Interviewer: The target is an orphan protein from Glaciecola.

Target sequence: MARKTALQTLLETHPNLVHSELCKVTSHVQREEDGWFVNTLLIVKSDVPFIFKRRKKYKNLESSVVNLTYYPEVKEIAGMEFETMKVVRIKVS

Starting binder: ESPPEFLARLDRDDPRLILVLMRFALRRRGGGNPRLRRAFRAFRRELRRGNVRAAHAEARRFFREVIAQ

Structure prediction before any mutation:
Amino acid sequence: MARKTALQTLLETHPNLVHSELCKVTSHVQREEDGWFVNTLLIVKSDVPFIFKRRKKYKNLESSVVNLTYYPEVKEIAGMEFETMKVVRIKVS
Amino acid sequence: ESPPEFLARLDRDDPRLILVLMRFALRRRGGGNPRLRRAFRAFRRELRRGNVRAAHAEARRFFREVIAQ
Repeated sequence: MARKTALQTLLETHPNLVHSELCKVTSHVQREEDGWFVNTLLIVKSDVPFIFKRRKKYKNLESSVVNLTYYPEVKEIAGMEFETMKVVRIKVS
Repeated sequence: ESPPEFLARLDRDDPRLILVLMRFALRRRGGGNPRLRRAFRAFRRELRRGNVRAAHAEARRFFREVIAQ
């Protein structure tokens, strides 16, 4: 039996998480909010934004290929509910 | 975030992100409203032309209409 990776353990303990590999990033918007840098990624063939926060600026990922672990999250903006994906793990391929 | 706050910040948002938000709103609230579709098409046209200020103006027009519904 092969040893479980940290990714495999994460997915097994959090069944609502989704893992997608080789996601091409078409846009990376970074905005500073309340001491955090909020990163919004647009991914090829997806019409739902992928969002993660960091304490420091993140490198620009536009045109990069990434592996993402995420779960759906609904955000309310101006009285409208928007479906987003909250990214819990990102790795540049 | 309130409707006035959202509208006030649209000029500072990346147009590619605005496009995603507009598509989402069209799916939810776009049926039977040709003004939304016209503003959406105008936004995409101006964005393709590189006219960012005009694209933001169309996005503001679009979201005013969505919010007013």

Designer: All structures and outcomes here are computed predictions, untested by experiment.

Interviewer: Does changing the binder's R to A at position 9 and F to Y at position 63 make the association less stable?

Designer: Yes, it is predicted to be far less stable. Binder R9 sits near the like-charged target R31, and binder F63 rests against target M80. The candidate has no reliable placement. Removing a repulsion seems harmless, so I suspect tyrosine's hydroxyl, though neither substitution is tested alone.

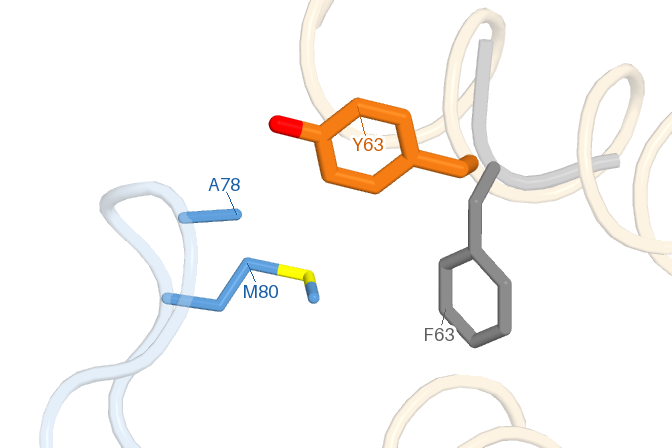
F to Y at position 63 near target A78 and M80, with the old side chain gray, the new orange and target residues blue. These views use one predicted model apiece and draw its polar contacts as dashes; only those that persist from model to model count as bonds in the text.

Interviewer: My colleague thinks S to V at position 2 with R to H at position 27 weakens binding. Is that so?

Designer: Yes, predicted binding is much weaker, with no clear docking arrangement. Binder S2 only grazes target A78, but binder R27 forms a salt bridge with target D47. Histidine, shorter and mostly neutral, probably cannot replace it.

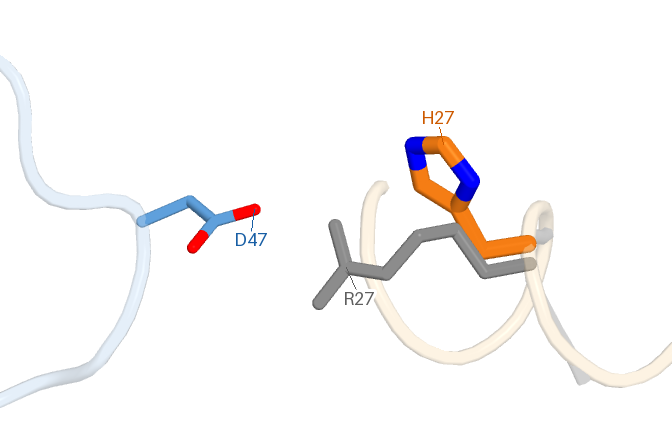
R to H at position 27 near target D47, with the candidate laid onto the earlier design's pose.

Interviewer: What is your verdict on E to K at position 1 with F to K at position 6: help, hindrance or neither?

Designer: A large predicted hindrance, leaving the binder's position uncertain. Binder E1 makes a backbone hydrogen bond with target A78, which another residue could supply. Binder F6 covers target I77, A78 and M80, and charged lysine likely suits that nonpolar patch poorly.

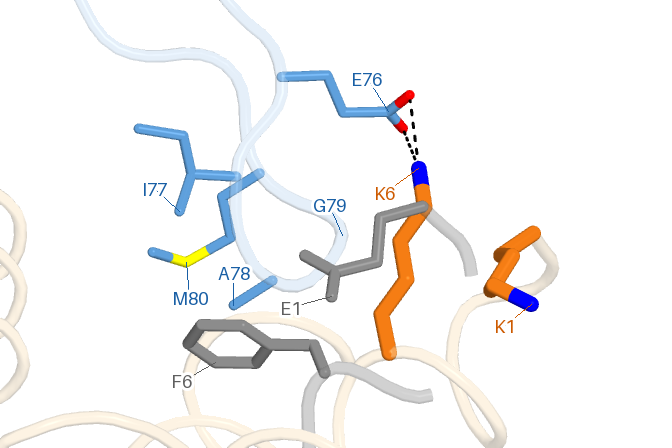
F to K at position 6 and E to K at position 1, beside target I77, A78 and M80.

Interviewer: Is the candidate with S to I at position 2 and V to W at position 66 a poorer binder than the running best?

Designer: Yes, far poorer in the prediction, and no convincing complex emerges. Binder S2 hardly reaches target A78, while binder V66 nestles against target M80. Tryptophan may be too bulky for that space.

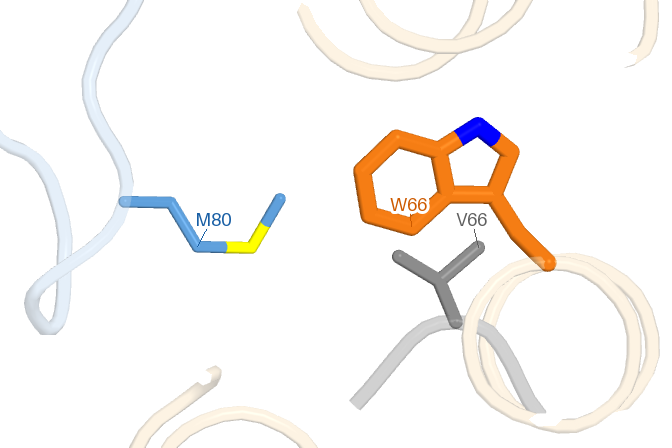
V to W at position 66, beside target M80.

Interviewer: Does E to W at position 1 with F to K at position 24 leave binding intact?

Designer: No, modelled binding is badly impaired. Beforehand, binder E1 bonds to the backbone of target A78, and binder F24 lies against target F82 and E83. Lysine may fail to replace the ring's contacts, but the new geometry is too uncertain to tell.

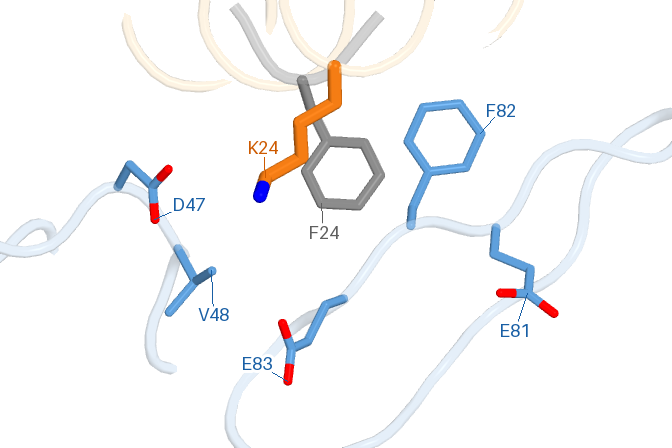
F to K at position 24, near target D47, F82 and E83.

Interviewer: Characterise the effect of D to L at position 14 with R to Y at position 16.

Designer: Very unfavourable: predicted binding suffers, and the binder finds no definite seat. Binder D14 touches target V29, while binder R16 hydrogen bonds to the backbone of target T26 and pairs with target E62. Tyrosine lacks the charge for that salt bridge, a plausible cost.

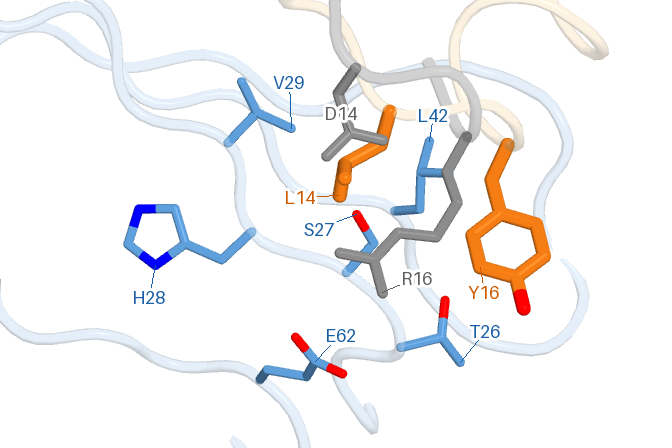
R to Y at position 16 and D to L at position 14, near target T26, V29 and E62.

Interviewer: Do V to A at position 20, R to E at position 27 and R to K at position 29 destabilise the association?

Designer: Yes, it is computed to be less stable, with no trustworthy arrangement. Binder V20 contacts target L42 and P49, and alanine would fill less space. Glutamate at 27 would face target D47 with a like charge. Binder R29 merely brushes target G79 and M80, so it probably matters less.

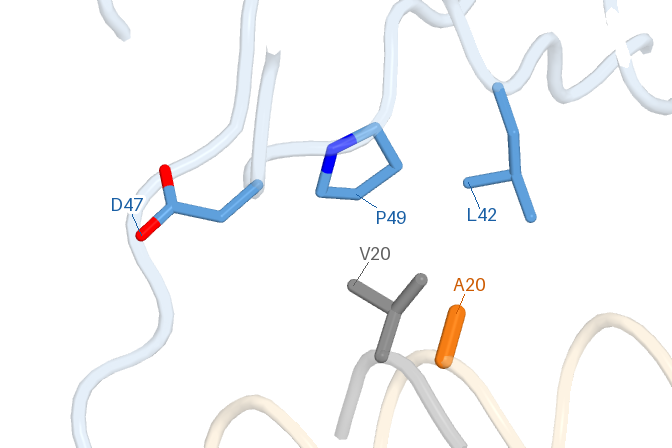
V to A at position 20, near target L42, D47 and P49.

Interviewer: Does L to M at position 17 with F to L at position 63 weaken binding, as my colleague suspects?

Designer: Yes, expected binding falls sharply, and the new contacts are unresolved. Binder L17 leans on target T40, and binder F63 on target M80. Both replacements are nonpolar, so shape may matter at one or both sites. The starting design remains the running best.

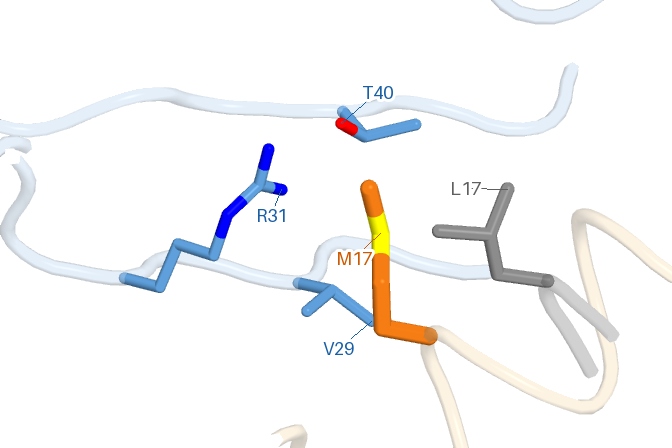
L to M at position 17, near target V29, R31 and T40.

Interviewer: Is F to W at position 24 with H to R at position 56 a help, a hindrance or neither?

Designer: A predicted help, and both substitutions enter the running best. Where binder F24 meets target F82 and E83, W24 spreads over target M80, E81 and F82. Binder L17 also gains target V29. Position 56 makes no lasting contact either way, so the broader ring is the likelier contributor.

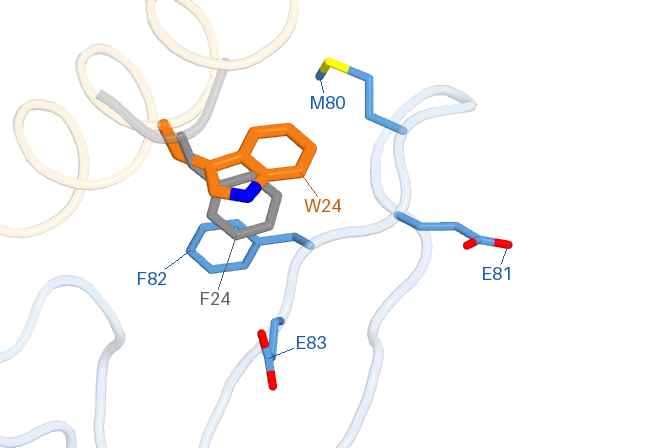
F to W at position 24, beside target M80, E81, F82 and E83.

Interviewer: Does F to D at position 6 with R to K at position 27 give a poorer binder than the running best?

Designer: Yes, a much poorer one by prediction, without a dependable placement. Binder R27 now only skims target D47, and lysine keeps its charge. Binder F6 sits on target I77 and A78, so putting charged aspartate against them is the more likely problem.

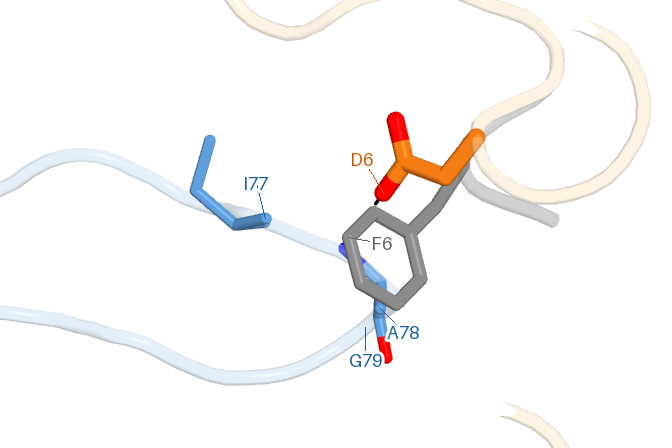
F to D at position 6, near target I77, A78 and G79.

Interviewer: Do W to Q at position 24, A to I at position 25 and I to R at position 67 leave binding intact?

Designer: Yes, and predicted binding improves, so all three carry forward. Binder Q24 trades the ring's spread for hydrogen bonds to the backbone of target D47 and E83, while touching target F82 and E83. Binder I25 reaches target F82, where alanine has no steady contact. Binder R67 replaces packing against target A78 with a hydrogen bond to its backbone.

Elsewhere, binder D14 and R16 gain hydrogen bonds to target S27 and T26 respectively, although D14 nears the like-charged target E62, and binder D14 and L17 lose target V29. The added bonds and packing may outweigh those costs, but no single substitution can take the credit.

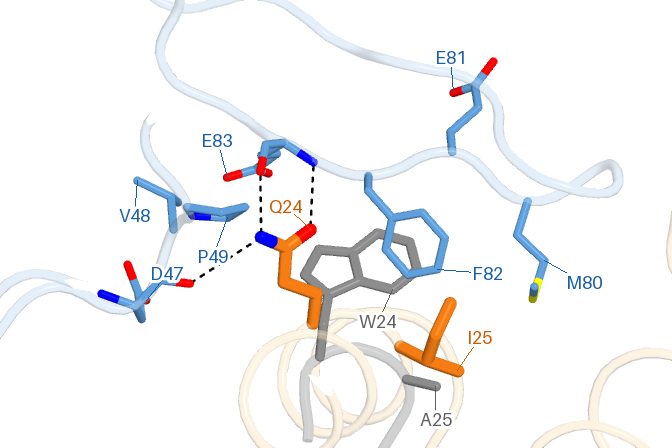
W to Q at position 24 and A to I at position 25, near target D47, F82 and E83.

Interviewer: How would you characterise D to G at position 11 with D to E at position 13?

Designer: Favourable: modelled binding improves, making this the running best. Binder D13 has no steady contact by this stage, whereas E13 lies against target V29 and forms a salt bridge with target R31, perhaps thanks to its extra carbon. Position 11 stays off the interface. Binder R23 gains target D47, while binder E1, F6 and L17 lose their contacts with target A78, M80 and T40 respectively.

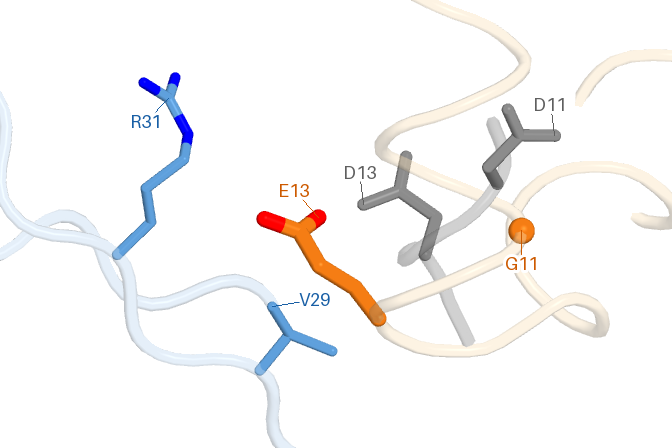
D to E at position 13 and D to G at position 11, with target V29 and R31.

Interviewer: Do D to E at position 14, P to N at position 15 and G to D at position 32 make the association less stable?

Designer: No, computed stability is about the same, and the running best stands. Binder E14 exchanges aspartate's hydrogen bond to target S27 for contact with target V29 and a salt bridge with target R31. Positions 15 and 32 make no lasting contact. Gains and losses across the interface seem to cancel.

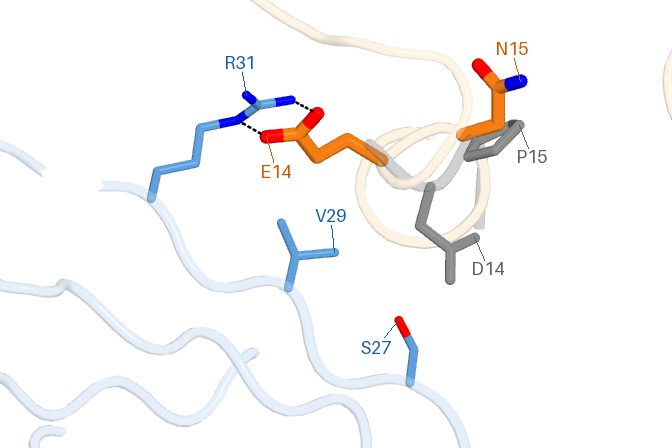
D to E at position 14 and P to N at position 15, with target S27, V29 and R31.

Interviewer: My colleague expects weaker binding from D to E at position 14, L to Q at position 19 and A to S at position 68. Do you agree?

Designer: Yes, it is predicted to be far weaker. Binder E14 makes the same exchange as before, and neither 19 nor 68 steadily touches the target, so their contacts do not explain the drop. Binder E13 loses target V29, among other shifts. Losing leucine at 19 might disturb the binder's own packing.

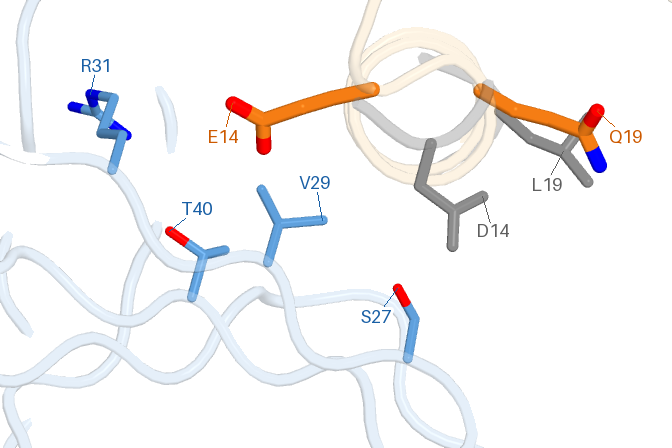
D to E at position 14 and L to Q at position 19, with target S27, V29 and R31.

Interviewer: What is your verdict on R to L at position 16 with L to I at position 21?

Designer: A major hindrance to predicted binding, with no credible docked structure. Leucine's side chain cannot reproduce binder R16's hydrogen bond to target T26 or its salt bridge with target E62. Binder L21 rests on target F82, and isoleucine's different branching could add to the cost.

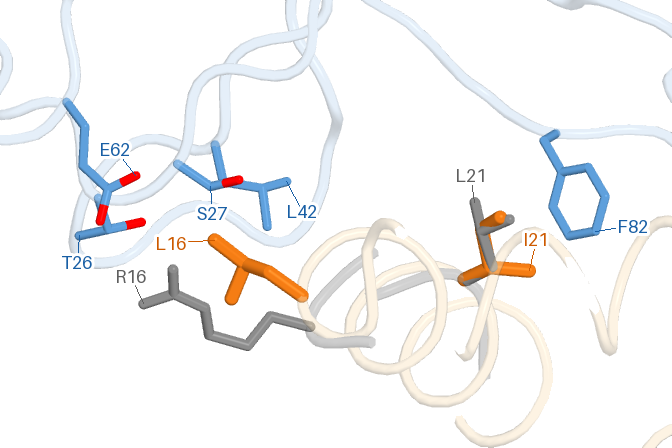
R to L at position 16 and L to I at position 21, laid onto the earlier design's pose near target T26, E62 and F82.

Interviewer: Is the candidate with R to P at position 12 and D to E at position 14 a poorer binder?

Designer: Yes, far poorer as modelled. Binder E14 gives up the bond to target S27 and only touches target V29. Binder F6 loses target I77, and binder R9 leaves target R31. Position 12 has no steady contact, but proline may distort the first helix, which carries F6 and R9.

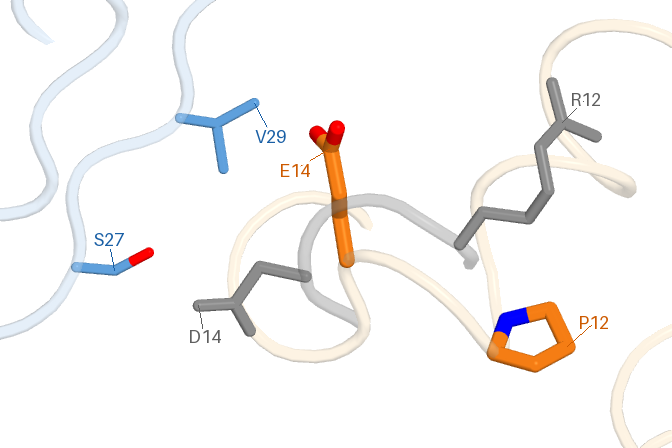
D to E at position 14 and R to P at position 12, with target S27 and V29.

Interviewer: Does binding stay intact with R to N at position 16 and V to F at position 20?

Designer: No, predicted binding is severely impaired, and the binder shifts. Its N16 bonds to target S27 and touches target L42, giving up arginine's links to target T26 and E62. Binder F20 keeps target D47 and V48 but swaps target L42 for P49. The lost charge and added bulk may both contribute.

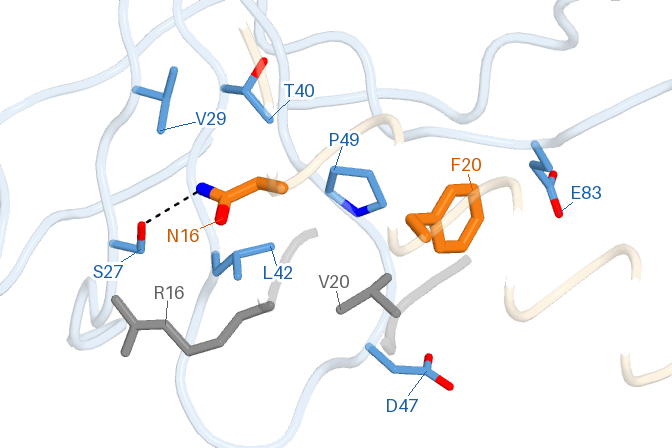
V to F at position 20 and R to N at position 16, near target S27, L42, D47 and P49.

Interviewer: Characterise V to I at position 20 with L to I at position 21.

Designer: Strongly unfavourable for computed binding. Binder I20 still meets target L42, D47 and V48, and binder I21 still meets target F82. However, binder F6, R23 and I25 lose target A78, D47 and F82 respectively. Small changes in shape may unsettle the surrounding fit.

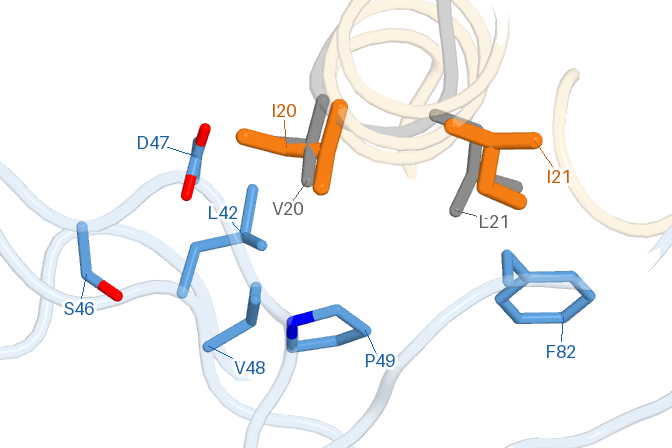
V to I at position 20 and L to I at position 21, near target L42, D47, V48 and F82.

Interviewer: Which design is best overall?

Designer: The one carrying G11, E13, Q24, I25, R56 and R67. It is predicted to bind far better than the start, with a confidently modelled interface.

Final binder: ESPPEFLARLGREDPRLILVLMRQILRRRGGGNPRLRRAFRAFRRELRRGNVRAARAEARRFFREVRAQ

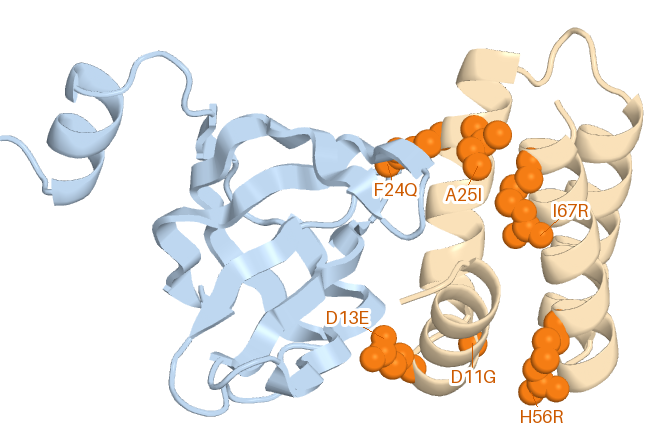
The final complex, with the target pale blue, the binder pale orange and side chains that differ from the start as orange spheres.

Interviewer: What does this target want from a binder?

Designer: The predictions favour closely fitted nonpolar side chains: binder F6 on target I77 and A78, binder V20 on target L42 and V48, binder L21 and I25 on target F82, and binder F63 on target M80.

Around these, they favour polar groups with enough reach: binder E13 to target R31, binder R16 to target T26 and E62, binder R27 to target D47, and binder Q24 to the backbone of target D47 and E83.

They disfavour charge at binder position 6, replacing arginine at 16, reshaping 20, 21 or 63, a bulky ring at 66, and proline at 12. Because the substitutions come in groups, each of these preferences remains an inference.